# Designing an antibody against a Flavobacterium T9SS sorting protein

The target is a T9SS type A sorting domain-containing protein from Flavobacterium.

Target sequence: AIASDVQLEVVNVFEALAYPNPFAENFKLDVKTNSEANIQVRVYDMIGKLVEDKMINASDIQNFELGNQYPSGVYNVIVSQESNTKTLRVIKR

Starting antibody Fv, numbered sequentially along each chain: VH: EVKLVESGPELKKPGETVKISCKASGFTSTRTYMNWVKQAPGKGLKWMGWIYLSSGTTTYADDFKGRFAFSLETSASTAYLQINNLKNEDTATYFCARERSNETYFDYWGQGTTLTVSS VL: DIVMTQAPATLSVTPGDRVSLSCRASQSILNFLYWYQQKSHESPRLLLKYASTLASGIPSRFSGSGSGSDFTLTINSVEPEDVGMYYCQNNMSLSSTFGGGTKLEIK

Backbone model:
Amino acid sequence: AIASDVQLEVVNVFEALAYPNPFAENFKLDVKTNSEANIQVRVYDMIGKLVEDKMINASDIQNFELGNQYPSGVYNVIVSQESNTKTLRVIKR
Amino acid sequence: EVKLVESGPELKKPGETVKISCKASGFTSTRTYMNWVKQAPGKGLKWMGWIYLSSGTTTYADDFKGRFAFSLETSASTAYLQINNLKNEDTATYFCARERSNETYFDYWGQGTTLTVSS
Amino acid sequence: DIVMTQAPATLSVTPGDRVSLSCRASQSILNFLYWYQQKSHESPRLLLKYASTLASGIPSRFSGSGSGSDFTLTINSVEPEDVGMYYCQNNMSLSSTFGGGTKLEIK
Repeated sequence: AIASDVQLEVVNVFEALAYPNPFAENFKLDVKTNSEANIQVRVYDMIGKLVEDKMINASDIQNFELGNQYPSGVYNVIVSQESNTKTLRVIKR
Repeated sequence: EVKLVESGPELKKPGETVKISCKASGFTSTRTYMNWVKQAPGKGLKWMGWIYLSSGTTTYADDFKGRFAFSLETSASTAYLQINNLKNEDTATYFCARERSNETYFDYWGQGTTLTVSS
Repeated sequence: DIVMTQAPATLSVTPGDRVSLSCRASQSILNFLYWYQQKSHESPRLLLKYASTLASGIPSRFSGSGSGSDFTLTINSVEPEDVGMYYCQNNMSLSSTFGGGTKLEIK
């Protein structure tokens, strides 16, 4: 029984989480996606200044470290792939 | 089911302190920011800041740096808003609102706590 | 801070009307724009997330459009139960900000 007309399947799965949070030195992203397109990661500090903008291969994302040398504070991390976007909030100790 | 239940109405005099509670149930504290929002009578919504439920880290909007403090009692799944040295302008309804760290909207709100500060 | 400006301040309508509420950000917030409804004496509730995605349980007469800095909430056919305040919210930056609100009322 093939579920060929299952209307519940999400055509594009895009989930993102940052860990650890809070982080002391760096954090990583756990991204779940059906796409192989590159992932853009933009990081903004608490006054809205862009502090990092990276384009990362989807296959490399699980090992990519972020946040080293950031001053202590709160950051918004925008993770984009194609038309999908997620915003994450992380805390540097 | 996710629920946020706030403490009851408060009547205070200027100079006093109030502590408003927001008891959370139906979700874990991981990856959760609890936001506080002020609404003065007849006015709009004004964001006050948040507390991160797993670490207690706080952020305050500029207008709420000083007399306002967010805190947690993790054993009771309760977030608190404390307002010191109350002023008449603190008269408002105060809401707590849940924000998950990977969903940046406020999906569940408490029922609001009405605070009246009058001489 | 990003300033959110809503227009009009008050919108008086007849049931069945199609109405549009404007929200403008002082700088781009991509699609990180959320709409909330607040009925009299109630807490706000989420209507739309990411500018155009309906929240769970929200009637399909509500829709949203826009990206960047100009956003619109549309109610296709206003019902009497839609009376209340409508707020837009930016949460792309660390300081979450609400617009001043639009009051929807029935003539």

All structures and binding changes here are computed predictions, not experimental observations.

## The heavy-chain loops and their neighbours

In the model, the first candidate, VH T104→E, renders the binder less sticky toward the target. In the starting design, our baseline, this CDR-H3 threonine rests against the target's T87. With glutamate there, the complex cannot be placed reliably. A longer, charged side chain may be a poor match for a small neutral neighbour.

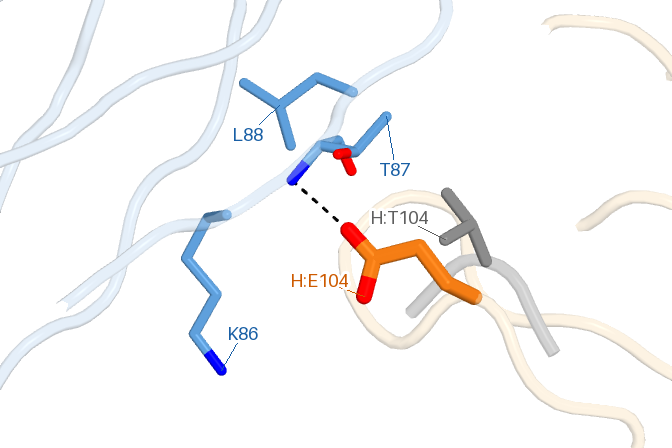
VH T104→E near the target's K86, T87 and L88, with the old side chain gray, the new one orange and target residues blue. These views use one predicted model apiece and draw its polar contacts as dashes; the description keeps to bonds found in a majority of the models.

VH Y33→F leaves predicted binding about on par with the baseline, so it is not kept. The CDR-H1 tyrosine lies against the target's R89 and hydrogen-bonds to its backbone. Phenylalanine gives up that bond but keeps the ring contact and also touches the target's I91, while VL N91 gains a backbone hydrogen bond to R89. The gains and loss may roughly cancel.

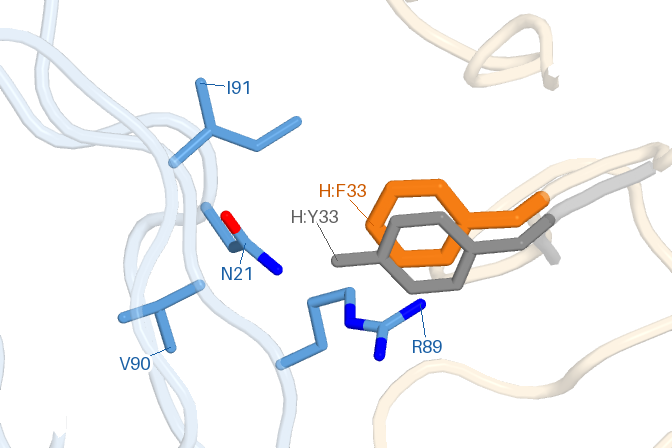
VH Y33→F beside the target's N21, R89 and I91.

For the VH R31→L variant, predicted binding deteriorates. The CDR-H1 arginine leans on the target's L17, so leucine might seem a natural partner, yet no dependable binding geometry emerges. Arginine's reach or its polar tip may matter more than this greasy contact suggests.

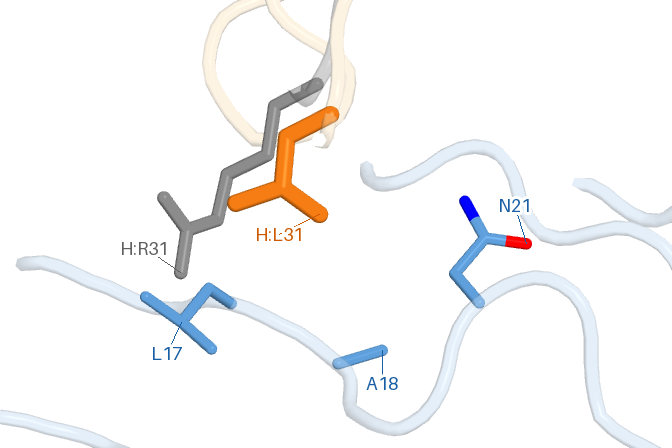
VH R31→L near the target's L17, A18 and N21.

VH Y33→W makes the modelled binder less sticky, and its position on the target becomes uncertain. Tryptophan replaces the tyrosine's hydroxyl and ring with a bulkier double ring. Since phenylalanine is tolerated, the likely trouble is size or shape beside the target's R89.

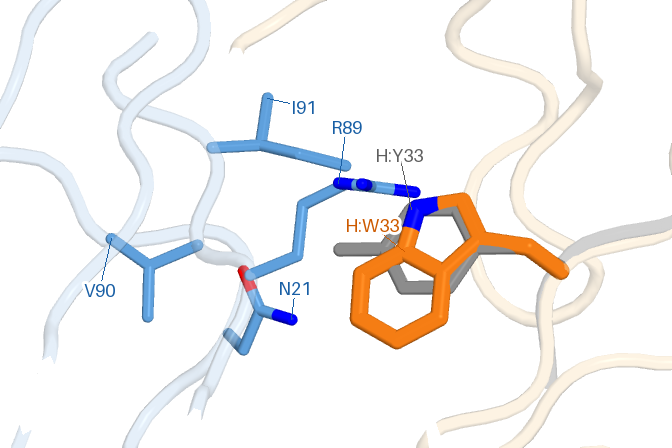
VH Y33→W, overlaid on the baseline pose, with the target's N21, R89 and I91.

With VL L30→I, the binder is predicted to be inferior to the baseline. This CDR-L1 leucine has no consistent contact with the target, yet its isomer leaves the docking in doubt. The contacts do not explain this, though branching closer to the backbone could disturb the loop.

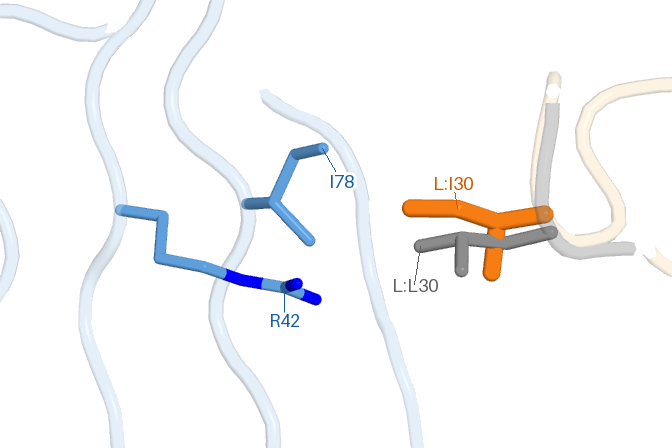
VL L30→I, overlaid on the baseline pose, near the target's R42 and I78.

For VH T57→A + VH E103→D, computed binding weakens. T57 in CDR-H2 sits against the target's I91, while E103 in CDR-H3 only grazes the target's T87. Both swaps shorten a side chain, and the model no longer settles on a pose. Lost contact with I91 is plausible, but neither swap can be singled out.

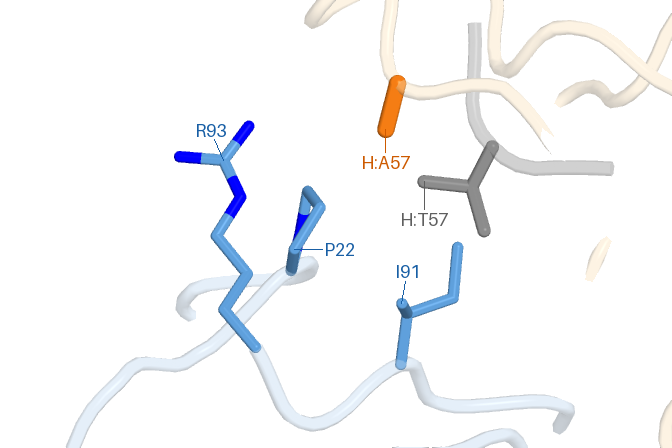
VH T57→A with the target's P22, I91 and R93.

## Around the target's R89

VH E99→Y lowers the binder's predicted stickiness. The CDR-H3 glutamate forms a salt bridge with the target's R89, and the tyrosine variant has no reliable placement. A large neutral ring cannot supply the countercharge, which is the likeliest reason.

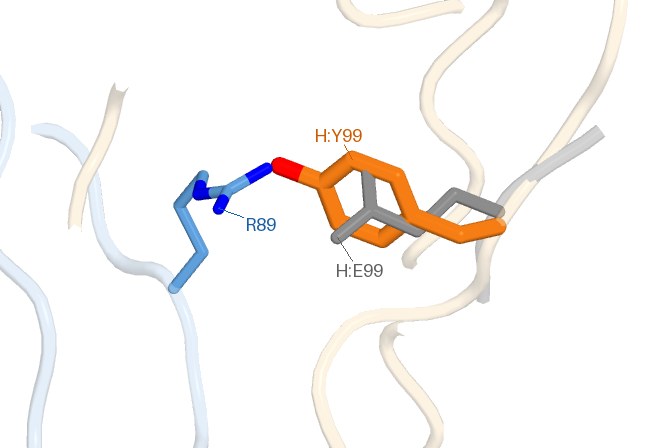
VH E99→Y, overlaid on the baseline pose, beside the target's R89.

VH W50→Q is also expected to bind less well than the baseline. The CDR-H2 tryptophan covers the target's V74 and R89, offering a broad face suited to both a nonpolar side chain and an arginine. Glutamine is smaller and more polar, which may be why the modelled complex becomes uncertain.

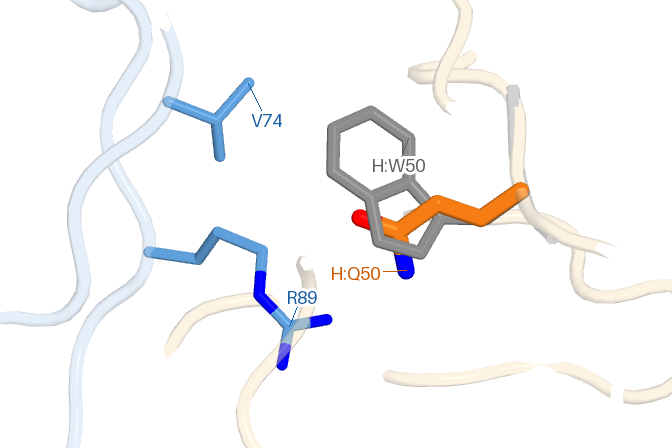
VH W50→Q, overlaid on the baseline pose, with the target's V74 and R89.

With VH T57→M + VH E99→R, predicted binding declines and no trustworthy pose remains. Methionine lengthens the side chain touching the target's I91, while arginine puts a positive charge where the salt bridge to R89 was. Repulsion is a natural suspect, although this pair cannot tell us what methionine does alone.

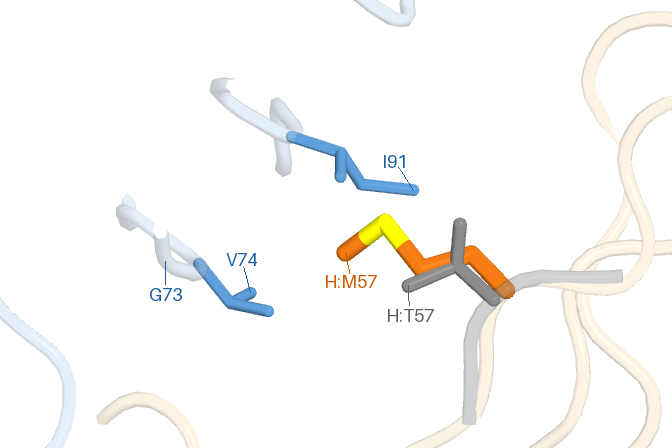
VH T57→M, overlaid on the baseline pose, near the target's G73, V74 and I91.

VL N91→D + VL L94→I renders the modelled binder stickier, and this candidate becomes the baseline. Both positions are in CDR-L3. Where asparagine hydrogen-bonds to the target's R89, aspartate forms a salt bridge, and it also makes a backbone hydrogen bond to the target's N76. Leucine at 94 touches the target's M46, V74, Y75 and N76, whereas isoleucine keeps only M46. Another acid beside R89 is an appealing explanation, but the swaps are not tested separately.

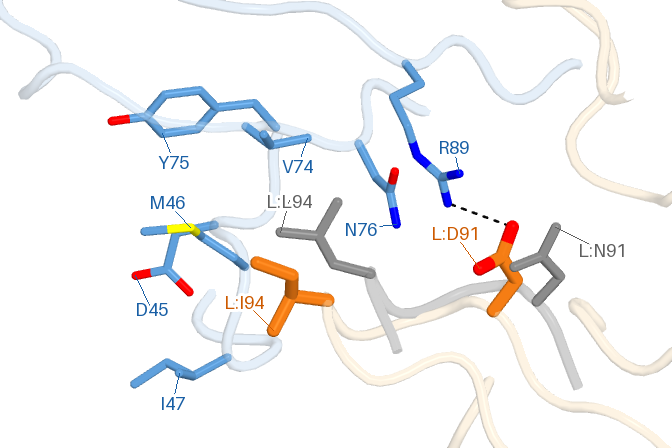
VL N91→D + VL L94→I with target residues including M46, V74, N76 and R89.

VH Y33→D + VH T57→R is predicted to be far inferior to the new baseline. By now VH Y33 hydrogen-bonds to the target's N21 as well as the R89 backbone, and lies against R89 and I91. VH T57 also touches I91. The swaps remove the ring and put charges beside that nonpolar residue, and the pose becomes unreliable. Extra acid near R89 is evidently no guarantee of a gain.

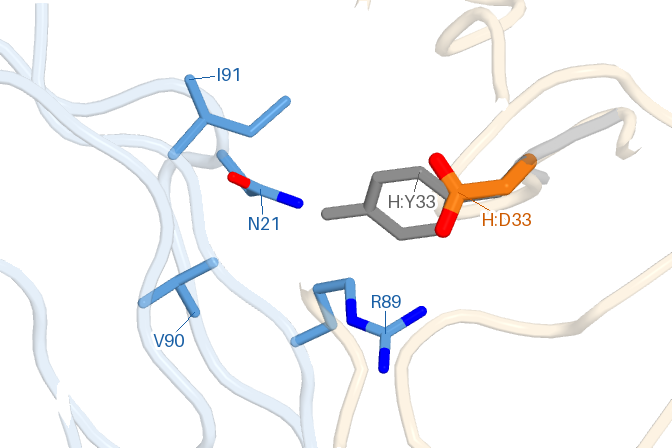
VH Y33→D, overlaid on the baseline pose, with the target's N21, R89 and I91.

## CDR-H1 and the light-chain loops

For VH R31→K, computed binding deteriorates sharply. Lysine preserves the charge of the arginine resting on the target's L17, but the model cannot dock the variant with confidence. Together with the leucine result, this suggests that neither charge nor greasiness alone is enough. Arginine's flat guanidinium group may matter, though the contacts do not show how.

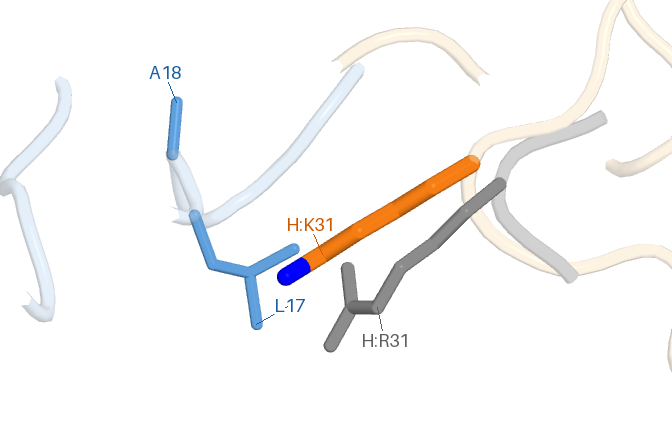
VH R31→K, overlaid on the baseline pose, near the target's L17 and A18.

VL F32→Y + VL D91→Q makes the binder less sticky in the prediction, with no well-defined pose. F32 in CDR-L1 lies across the target's I78, T85 and T87, and tyrosine adds a hydroxyl to that contact. Glutamine removes the charge that lets D91 pair with the target's R89. Either change could be responsible.

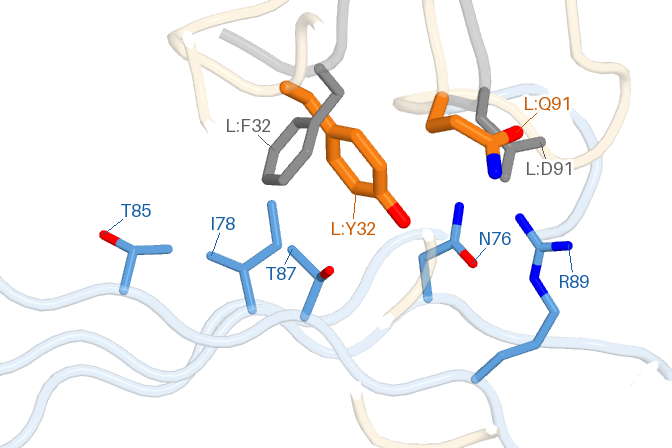
VL F32→Y + VL D91→Q with the target's N76, I78, T85, T87 and R89.

VL S95→P is predicted to be far superior to the baseline and is carried forward. Neither serine nor proline at this CDR-L3 position makes lasting contact with the target. The new contact appears elsewhere, between VH T104 and the target's L88, and hardly explains so large a gain. Proline restricts the backbone and is common here in kappa light chains, so it may hold the loop in a shape suited to binding.

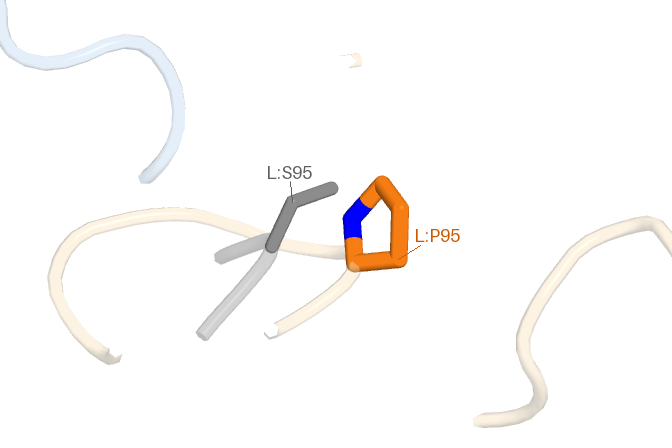
VL S95→P, with no target residue close enough to be drawn.

For VL I94→D + VL P95→V, expected binding falls steeply and the placement becomes doubtful. In the current baseline, I94 nestles against the target's M46 and V74 and forms a backbone-to-backbone hydrogen bond with M46. Aspartate brings a charge to this nonpolar patch, while valine removes proline's constraint. Both could plausibly hurt.

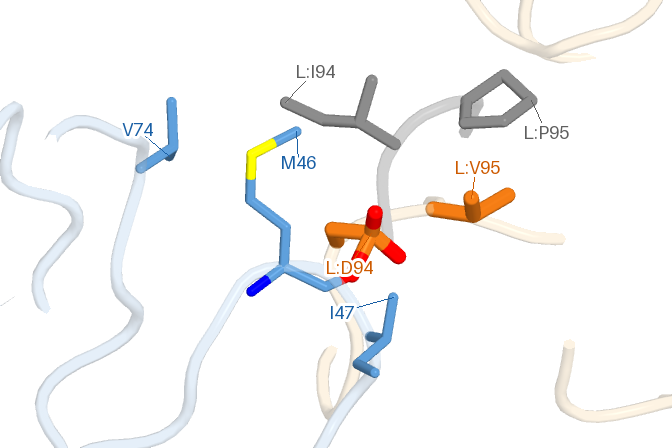
VL I94→D + VL P95→V near the target's M46, I47 and V74.

## The heavy chain along the target's strands and loop

VH Y33→G + VH S55→Y renders the modelled binder much less sticky, with no credible pose. Glycine strips away the ring against the target's R89 and I91, along with the hydroxyl's hydrogen bonding. In CDR-H2, tyrosine replaces a small serine touching the target's P22. The pair may open a cavity in one place and crowd another.

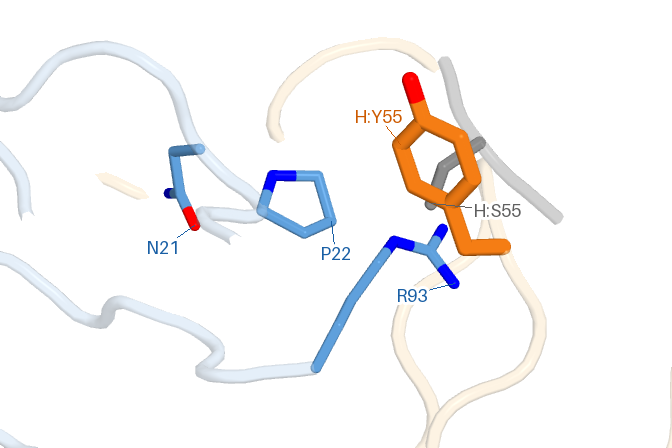
VH S55→Y near the target's N21, P22 and R93.

VH R31→M + VH T104→Y is computed to bind far worse than the baseline. Methionine replaces the arginine on the target's L17, and a bulky ring replaces the threonine against the target's T87 and L88. The model cannot place this candidate securely. The loss fits the earlier single swaps at both positions, but its share cannot be assigned.

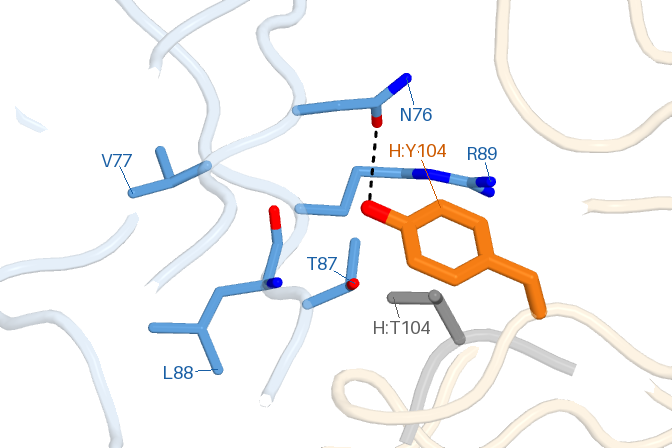
VH T104→Y with target residues including T87, L88 and R89.

When VH Y33→F is tried on the current baseline, predicted binding improves, and the swap is kept. Phenylalanine stays against the target's R89 and I91 but gives up the hydrogen bonds to N21 and the R89 backbone. VH W50 also loses contact with the target's I91, and VH T104 with L88. These losses do not explain a gain, though a buried hydroxyl may cost more in shed water than its bonds repay. The same swap is about neutral in the starting design, so its value appears to depend on the altered CDR-L3.

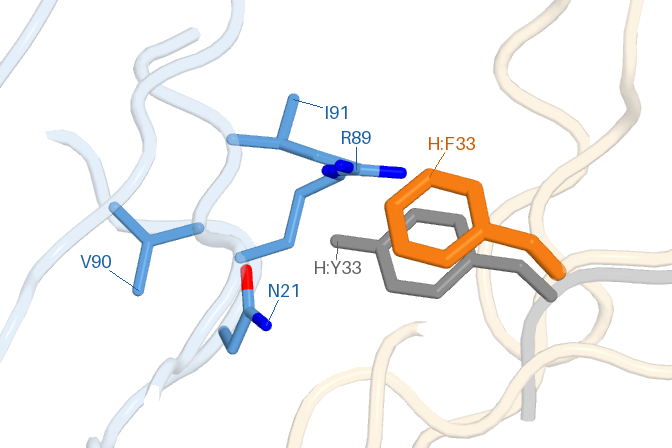
VH Y33→F in the updated baseline, beside the target's N21, R89 and I91.

## The resulting interface

The best design overall carries VH Y33→F + VL N91→D + VL L94→I + VL S95→P. It is predicted to bind far better than the start, and its interface is modelled with confidence.

Final sequence: VH: EVKLVESGPELKKPGETVKISCKASGFTSTRTFMNWVKQAPGKGLKWMGWIYLSSGTTTYADDFKGRFAFSLETSASTAYLQINNLKNEDTATYFCARERSNETYFDYWGQGTTLTVSS VL: DIVMTQAPATLSVTPGDRVSLSCRASQSILNFLYWYQQKSHESPRLLLKYASTLASGIPSRFSGSGSGSDFTLTINSVEPEDVGMYYCQNDMSIPSTFGGGTKLEIK

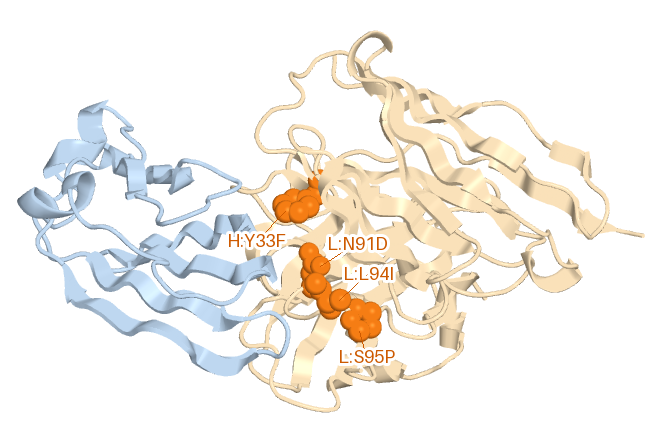
The final complex, with the target pale blue, the binder pale orange and side chains that differ from the start as orange spheres.

## What this target wants

The predictions favor a binder built around the target's R89. Acids at VH 99 and VL 91 pair with its charge, VH F33 and VH W50 lay aromatic rings against it, and VH S101 hydrogen-bonds to it backbone to backbone. Position VH 33 does best with a single six-membered ring, without the hydroxyl once CDR-L3 has changed.

Around that centre, the favored contacts are largely uncharged. VL I94 meets the target's M46, VL F32 covers N76, I78 and T87, and VL M92 touches Y44 and G48 while bonding to N76 through its backbone. VH Y52 hydrogen-bonds to the target's N21 and touches P22 and I91. Small residues remain at VH 55, 57 and 104, although the first two are only varied in pairs.

The predictions also favor arginine at VH 31 against the target's L17, leucine at VL 30, which ends up against the target's Y44, and proline at VL 95, which makes no steady contact at all. They argue against removing the acids around R89, enlarging or deleting the VH 33 ring, replacing VH W50 with a smaller polar residue, or adding charge beside the target's T87. Even conservative swaps deserve caution, since both VH R31→K and VL L30→I weaken predicted binding.